Substitutions in a minibinder against a GatB/YqeY domain-containing protein

The target is a GatB/YqeY domain-containing protein, with this sequence: MSEIKMKLQNDLKNAMKTQDTFMRDVIRFLMSALKQIEVDERKELSDADIIKIIQKSLKQRDDASLAFKEAGRMDLYEKEMKEASILKAYLPEQLSDEALRAILSKHIQALGLSNMKEIGKLMGAVLSECEGVADGKRINAIAKELLA

The 94-residue minibinder starts as: SEVAELLRELEEAIERNPDMSIAEARRILRAIDRAGDPQFIPLAEAFLSQLEAQEPRRRARGGGGDEEDDEELAELLQEVQEVARRLIARRRRQ

Backbone model:
Amino acid sequence: MSEIKMKLQNDLKNAMKTQDTFMRDVIRFLMSALKQIEVDERKELSDADIIKIIQKSLKQRDDASLAFKEAGRMDLYEKEMKEASILKAYLPEQLSDEALRAILSKHIQALGLSNMKEIGKLMGAVLSECEGVADGKRINAIAKELLA
Amino acid sequence: SEVAELLRELEEAIERNPDMSIAEARRILRAIDRAGDPQFIPLAEAFLSQLEAQEPRRRARGGGGDEEDDEELAELLQEVQEVARRLIARRRRQ
């Protein structure tokens, strides 16, 4: 079983025990969403899969929180921020831009890469090392800067 | 237009029934989600507020089975928020 799923299950049990209904509702909804995806795709989600799902949710929540704030719905804005804080706890510590540049530069040098045509080779080489600790769009953006 | 007519119908349904059942609330939410039009964002926000107002009344009534009703309402609130997030995302792409 995924380590993130185990943590979610334990945190749900604790939230129920301590009557933390806000935490319970957030975790339960996430776990239900994960289960729905597993049914739809007919596979068990890895930690890497779950991290991507959480990152996508956090992006959508950021967009929604801004929209709620602009609409004067500060109650919904604050709710989204609090829920996002809970979800972030399930992500591993993310690499800094500096650390990510160092990893990408190391692979560029080791593979002798010099131009954008080779970005696929770079992405393939760093995928497993950066999985879960850096968002793929972020990796791609920095890789483009380094290979330009 | 069909969107404007549906929006008006759903606004009236919500206003007419401030203590609607969870089943009726899910029917309304599904209609909003199927329509998928950003014009429904203010309605989804208002609907969320109305449903949140039901939590204190449900808790005050007490009695057996209240935990299951509370959990169903909590799930519904999360679903309404999620639909609102999807509508907002659609608006940004336009």
């Amino acid at each position: 079983m995924s380590e993130i799923k185990m943590k979610l299950q334990n945190d749900l049990k604790n939230a129920m025990k301590t009557q933390d209904t806000f935490m319970r509702d957030v975790i339960r909804f996430l776990m239900s969403a994960l289960k729905q995806i597993e049914v739809d795709e007919r596979k068990e989600l890895s930690d890497a899969d779950i991290i991507k799902i959480i990152q996508k949710s956090l992006k959508q929540r950021d967009d929604a929180s801004l929209a709620f704030k602009e609409a004067g719905r500060m109650d919904l804005y604050e709710k989204e921020m609090k829920e996002a804080s809970i979800l972030k706890a399930y992500l591993p510590e993310q690499l800094s831009d500096e650390a990510l540049r160092a990893i990408l530069s190391k692979h560029i040098q080791a593979l002798g890469l010099s131009n954008m045509k080779e970005i696929g080779k770079l992405m393939g080489a760093v995928l497993s090392e950066c999985e879960g600790v850096a968002d793929g769009k972020r990796i791609n953006a920095i890789a483009k800067e380094l290979l330009a | 237009s069909e969107v404007a007519e549906l929006l008006r119908e759903l606004e009236e349904a919500i206003e007419r029934n401030p203590d609607m059942s969870i089943a009726e609330a899910r029917r309304i939410l599904r209609a909003i989600d199927r329509a998928g039009d950003p014009q429904f964002i203010p309605l989804a926000e208002a609907f969320l507020s109305q449903l949140e107002a039901q939590e204190p009344r449900r808790r005050a009534r007490g009695g057996g089975g209240d935990e299951e009703d509370d959990e169903e309402l909590a799930e519904l609130l999360q679903e309404v928020q999620e639909v609102a997030r999807r509508l907002i995302a659609r608006r940004r792409r336009q």

Every structure and binding effect described here is a computational prediction, and none has been measured.

Is Gln81Lys, in the binder's fourth helix, predicted to help or harm the complex? It harms it greatly, so the starting design remains the reference, the best design so far. Gln81 hydrogen-bonds to the target's Lys79 and Glu80 and packs against Lys79. Lysine trades all this for a salt bridge to target Glu83, and binder Glu45 loses a backbone hydrogen bond to target Arg73. A positive charge may sit poorly so near the target's own lysine.

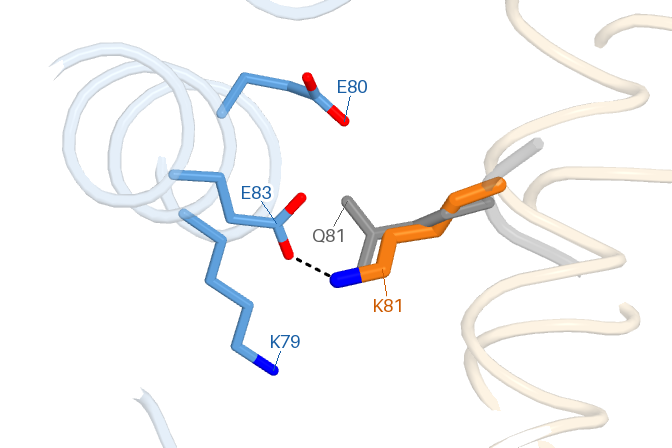
Gln81Lys near target Lys79, Glu80 and Glu83, with the old side chain gray, the new one orange and the target's residues blue. Throughout, dashed lines are the polar contacts of just the one model drawn; the text counts only contacts that most of the models share.

With Ser49Glu in its third helix, would the binder be expected to hold on more firmly? No, less firmly. Ser49 hydrogen-bonds to the target's Arg73, whereas glutamate only grazes it, and the bond from binder Glu45 to that arginine also disappears. An acid looks like a natural partner for arginine, but the short hydroxyl seems to fit the geometry better.

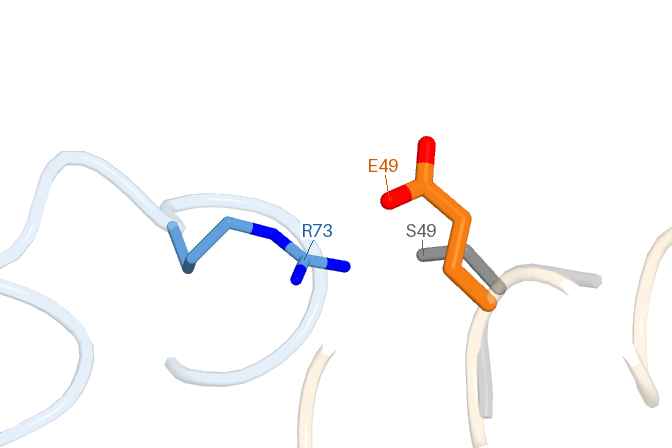
Ser49Glu beside target Arg73.

Imagine a binder that differs from the reference only by Arg85Lys. How would its predicted affinity compare? It is far lower. Arg85, in the fourth helix, packs against the target's Arg61, Ala64 and Glu80 and forms a salt bridge with Glu80, despite the like charge of Arg61. Lysine keeps the charge, yet the binder can no longer be placed reliably. Arginine's reach and broad, flat tip probably matter too.

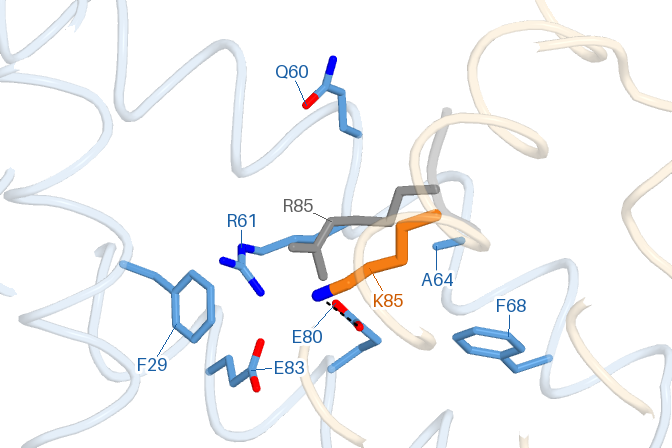
Arg85Lys among target residues including Arg61, Ala64 and Glu80.

Does Arg92Ser, near the end of the fourth helix, help or hurt predicted binding? It hurts. Arg92 lies against the target's Asp63 and forms a salt bridge with it, while the short, neutral serine makes no lasting contact. Binder Arg85 picks up a salt bridge to target Glu83, but that apparently cannot cover the loss.

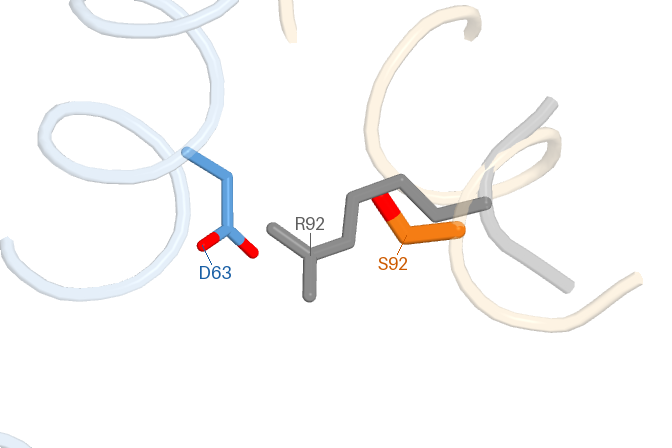
Arg92Ser beside target Asp63.

Would Ile88Val give the binder a firmer modelled grip? No, a much weaker one. Ile88, also in the fourth helix, rests on a nonpolar patch made of the target's Ala64, Ala67 and Phe68. Valine is just one carbon smaller, but no convincing bound arrangement emerges with it. Alanines offer little side chain of their own, so the binder may need isoleucine's full length to reach them.

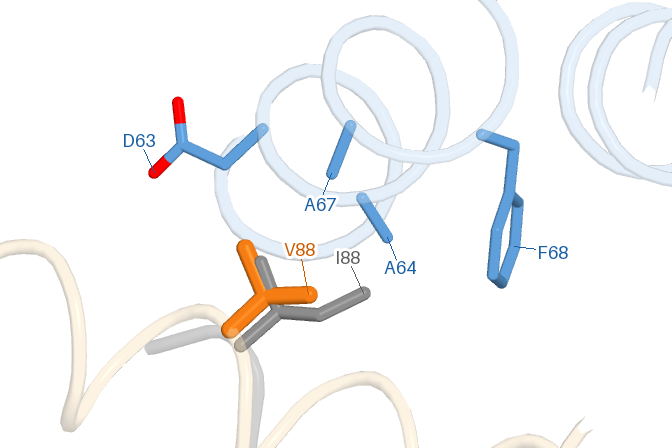
Ile88Val with target Asp63, Ala64, Ala67 and Phe68.

Suppose the only change is Glu45Ile, in the third helix. Where does computed affinity land? About where it was, and the reference stays. Glu45 packs on the target's Phe68 and shares that backbone hydrogen bond with Arg73. Isoleucine loses the bond, keeps Phe68 and adds target Ala71. Nearby, binder Gln81 and Ala84 gain contact with Phe68 as Ile88 loses it, and binder Gln78 drops a hydrogen bond to target Glu83. The gains and losses seem to cancel.

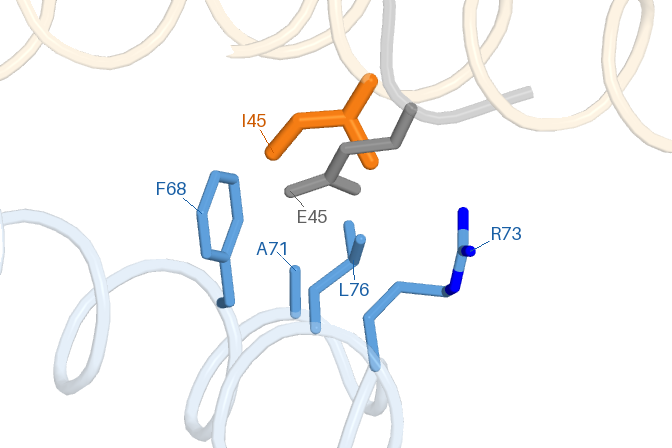
Glu45Ile with target Phe68, Ala71, Arg73 and Leu76.

Is Glu79Trp, in the binder's fourth helix, expected to be helpful or harmful? Neither, and it is not carried forward. The glutamate only brushes the target's Phe29, and tryptophan packs against it. Bringing aromatic rings together often pays, and the contacts do not explain why it brings no clear gain here.

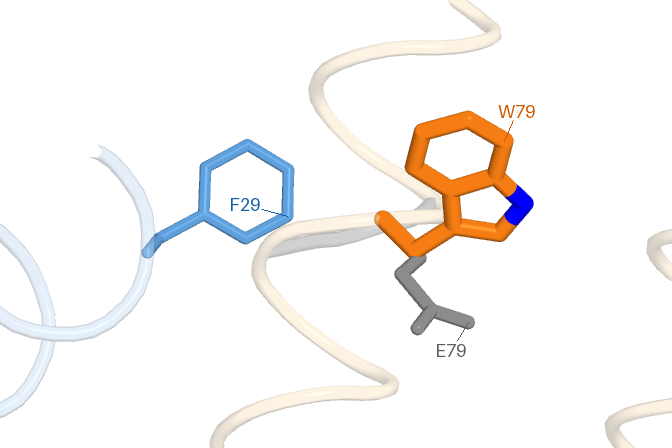
Glu79Trp beside target Phe29.

Would the binder be predicted to hold tighter with Glu45Asp? No, far more loosely. Aspartate retains the charge but is shorter by a methylene group, and the model finds no dependable way to dock the binder. Since isoleucine is tolerated, the likely requirement at this position is enough hydrocarbon to cover the target's Phe68. Aspartate offers less of it and is also a poorer helix former.

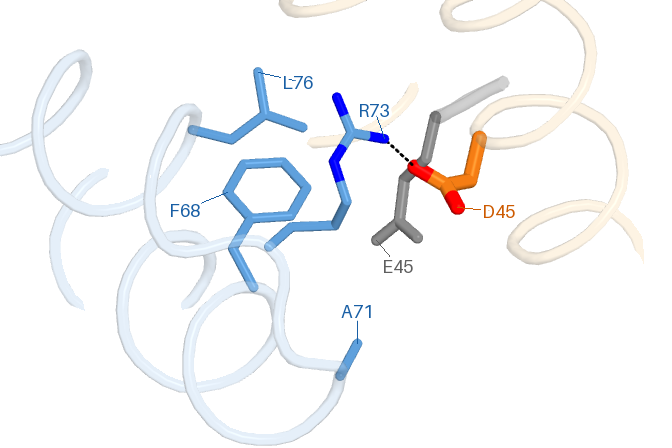
Glu45Asp with target Phe68, Ala71, Arg73 and Leu76.

Picture the reference with Gln81Leu alone. How does its predicted affinity compare? It is roughly unchanged, so the reference stands. Leucine cannot make glutamine's hydrogen bonds to the target's Lys79 and Glu80, but it still packs against Lys79 and also reaches Phe68. Nonpolar contact can apparently stand in for those bonds in a way that lysine's salt bridge cannot.

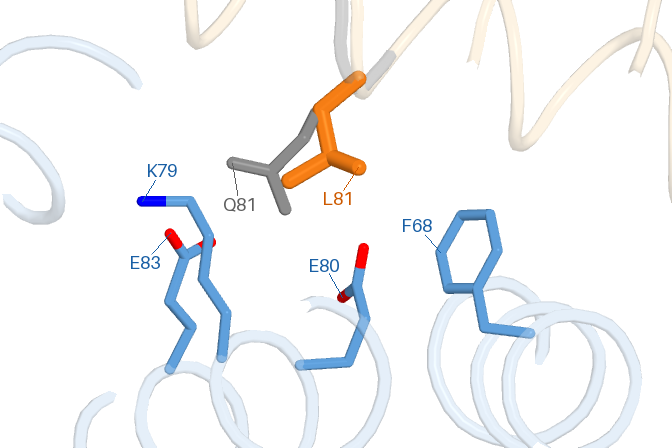
Gln81Leu with target Phe68, Lys79, Glu80 and Glu83.

Is Glu82Ile, one position further along, good or bad for the modelled complex? Very bad. Glu82 packs on the target's Phe29, which might seem to invite a hydrophobic replacement, yet isoleucine leaves the binding mode uncertain. Its branch close to the backbone may fit badly where a flexible chain can lie along the ring, though there is no trustworthy structure to confirm that.

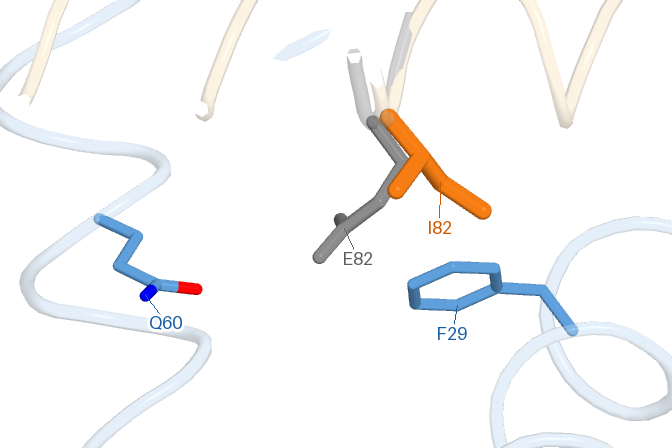
Glu82Ile with target Phe29 and Gln60.

Would Gln81Gly be expected to strengthen the binder's hold? No, it weakens it sharply. Glycine gives up both the hydrogen bonds and the packing around the target's Lys79 and Glu80, and it tends to destabilize helices. Binder Glu45 also loses its hydrogen bond to target Arg73. Together with lysine and leucine, this suggests that position 81 needs an uncharged side chain large enough to lean on Lys79.

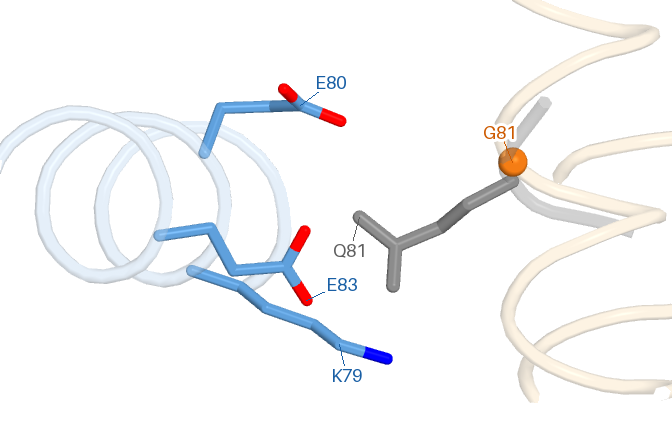
Gln81Gly with target Lys79, Glu80 and Glu83.

Take a version carrying only Gln78Tyr, in the fourth helix. What happens to predicted affinity? It falls a long way. Gln78 both packs on the target's Phe29 and hydrogen-bonds to Glu83. Tyrosine could in principle do both jobs, but with it the binder has no well-defined position on the target. The rigid ring may be too bulky for a space that a slender amide suits.

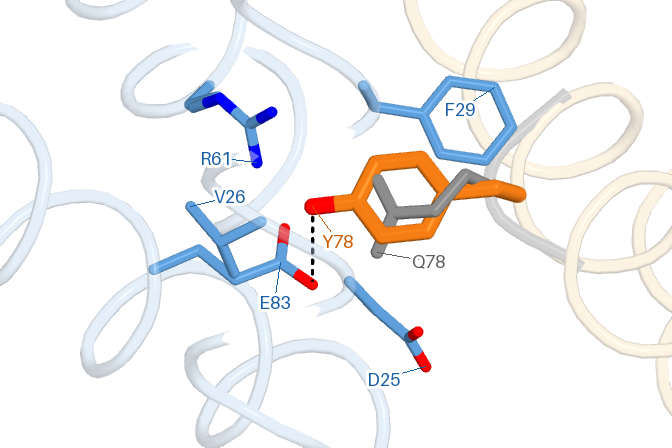
Gln78Tyr among target residues including Phe29 and Glu83.

Does Ile88Phe benefit or damage the computed complex? It damages it badly. Isoleucine's packing on the target's Ala64, Ala67 and Phe68 gives way to a model too uncertain to interpret. With both the smaller valine and the larger phenylalanine faring so poorly, this patch appears to select for shape as well as hydrophobicity.

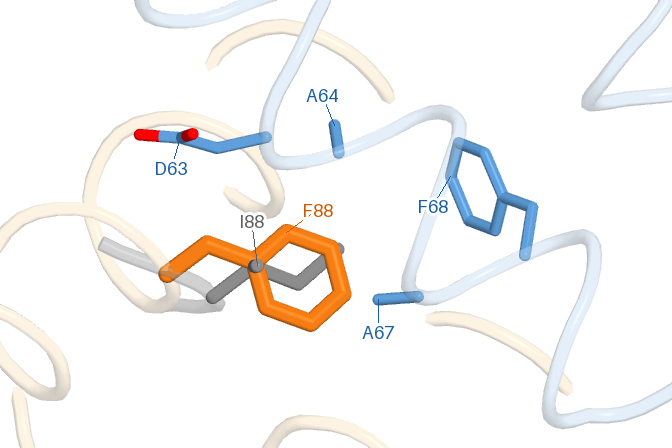
Ile88Phe with target Asp63, Ala64, Ala67 and Phe68.

With Glu75Asp in its fourth helix, would the binder be predicted to hold on more firmly? Yes, and this design becomes the reference. Binder Glu75 has no persistent contact with the target, but the shorter aspartate forms a salt bridge with target Arg28, which binder Glu71 gives up. The arginine thus changes partners, and the gain plausibly comes from a better-placed, less floppy acid.

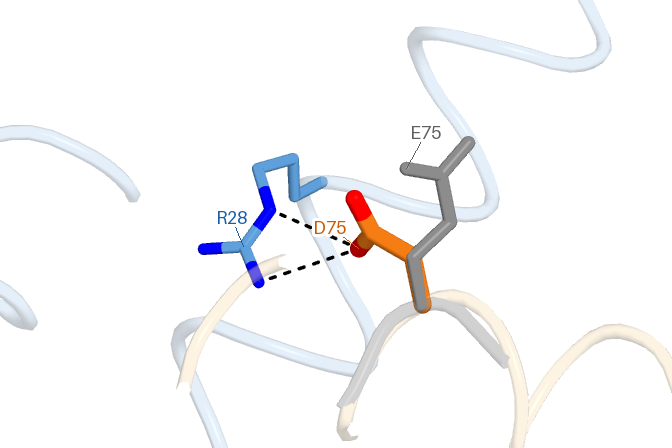
Glu75Asp beside target Arg28.

Now add Glu55Arg, in the third helix, to that reference. How does predicted affinity compare? It is higher, and this substitution is carried forward along with Glu75Asp. Glu55 makes no stable contact, and the arginine sits near the target's Arg24, a like charge, so its own contacts do not explain the gain. The benefit may be indirect: binder Glu71 now forms a salt bridge with Arg24, and binder Glu52 no longer sits close to the target's negatively charged Asp75.

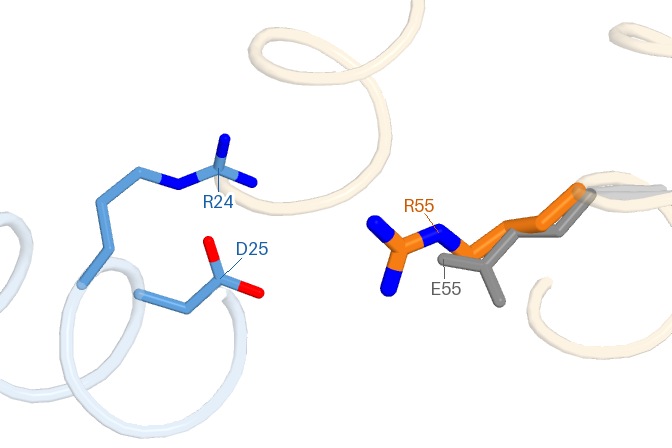
Glu55Arg with target Arg24 and Asp25.

Is Ala74Gln, in the fourth helix, predicted to help or harm? It does a great deal of harm. Ala74 only skims the target's Asp25 and Arg28. Glutamine packs against Asp25, and binder Glu71 regains its salt bridge to Arg28, but binder Gln78 loses its hydrogen bond to target Glu83. The larger side chain may nudge the helix out of its preferred seat.

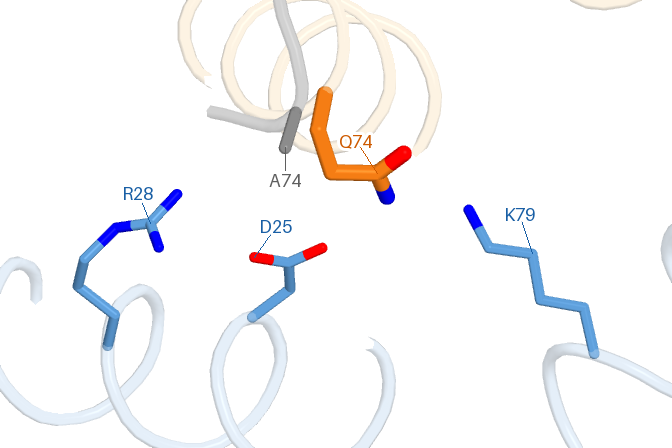
Ala74Gln with target Asp25, Arg28 and Lys79.

On the reference carrying Asp75 and Arg55, would Gln81Lys tighten the modelled hold? No, it loosens it. Here Gln81 hydrogen-bonds to the target's Lys79, Glu80 and Glu83 and packs on Lys79. Lysine again replaces that network with a salt bridge to Glu83, and binder Glu71 loses its pairing with target Arg24. An amide, able both to donate and to accept hydrogen bonds, seems better suited to this mix of charges.

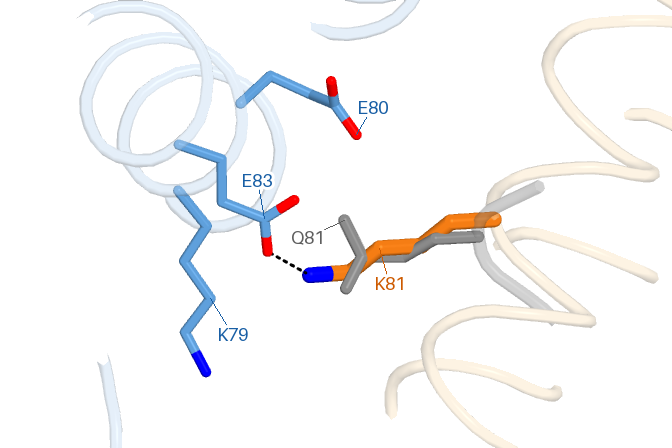
Gln81Lys on the updated reference, with target Lys79, Glu80 and Glu83.

Imagine the same reference with Glu45Ile. How would its expected affinity compare? It is lower, although this substitution was neutral in the earlier round. Glu45 now packs on the target's Leu76 as well as Phe68 and retains the backbone hydrogen bond with Arg73. Isoleucine keeps only Phe68, without the Ala71 contact it made before, and binder Gln78 again loses its bond to target Glu83. There seems to be more to lose and less to compensate, so neutrality in one background need not carry over to another.

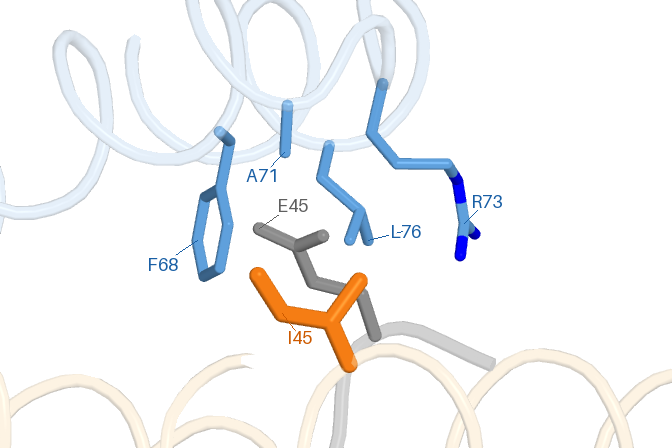
Glu45Ile on the updated reference, with target Phe68, Ala71, Arg73 and Leu76.

The best design overall carries Glu75Asp and Glu55Arg. It is predicted to bind far better than the starting design, with a confidently modelled interface, and its sequence is: SEVAELLRELEEAIERNPDMSIAEARRILRAIDRAGDPQFIPLAEAFLSQLEAQRPRRRARGGGGDEEDDEELADLLQEVQEVARRLIARRRRQ

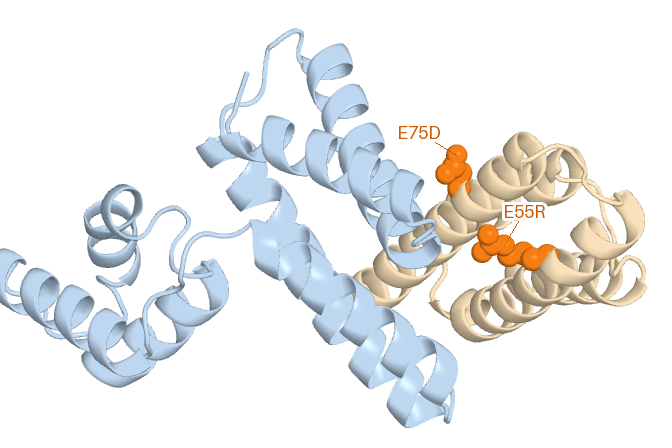
The whole final complex, with the target pale blue, the binder pale orange and the side chains that differ from the start as orange spheres.

For this target, the predictions favor a closely fitted fourth helix. On the binder, they call for isoleucine at 88 against the target's Ala64, Ala67 and Phe68, and arginines at 85 and 92 for its Glu80 and Asp63. Flexible Gln78 and Glu82 cover target Phe29. Binder position 81 needs an uncharged side chain beside target Lys79, with glutamine retained and leucine comparable in the starting background. At 74, small alanine is preferred to glutamine, and binder Asp75 and Glu71 supply acids for the target's Arg28 and Arg24.

In the third helix, the predictions favor Glu45 against target Phe68 and Leu76, Ser49 for target Arg73, and arginine at 55, probably for indirect reasons. Binder Leu48 packs on target Leu76 and binder Glu52 pairs with target Lys79, though neither is varied here.

The changes predicted to cost most are resizing the binder's Ile88, shortening Glu45 or Arg85, putting lysine or glycine at 81, enlarging Ala74, and placing tyrosine at 78 or isoleucine at 82. Both modelled gains come instead from positions that had no lasting contact with the target, and both rearrange the charge pairs around its Arg24 and Arg28.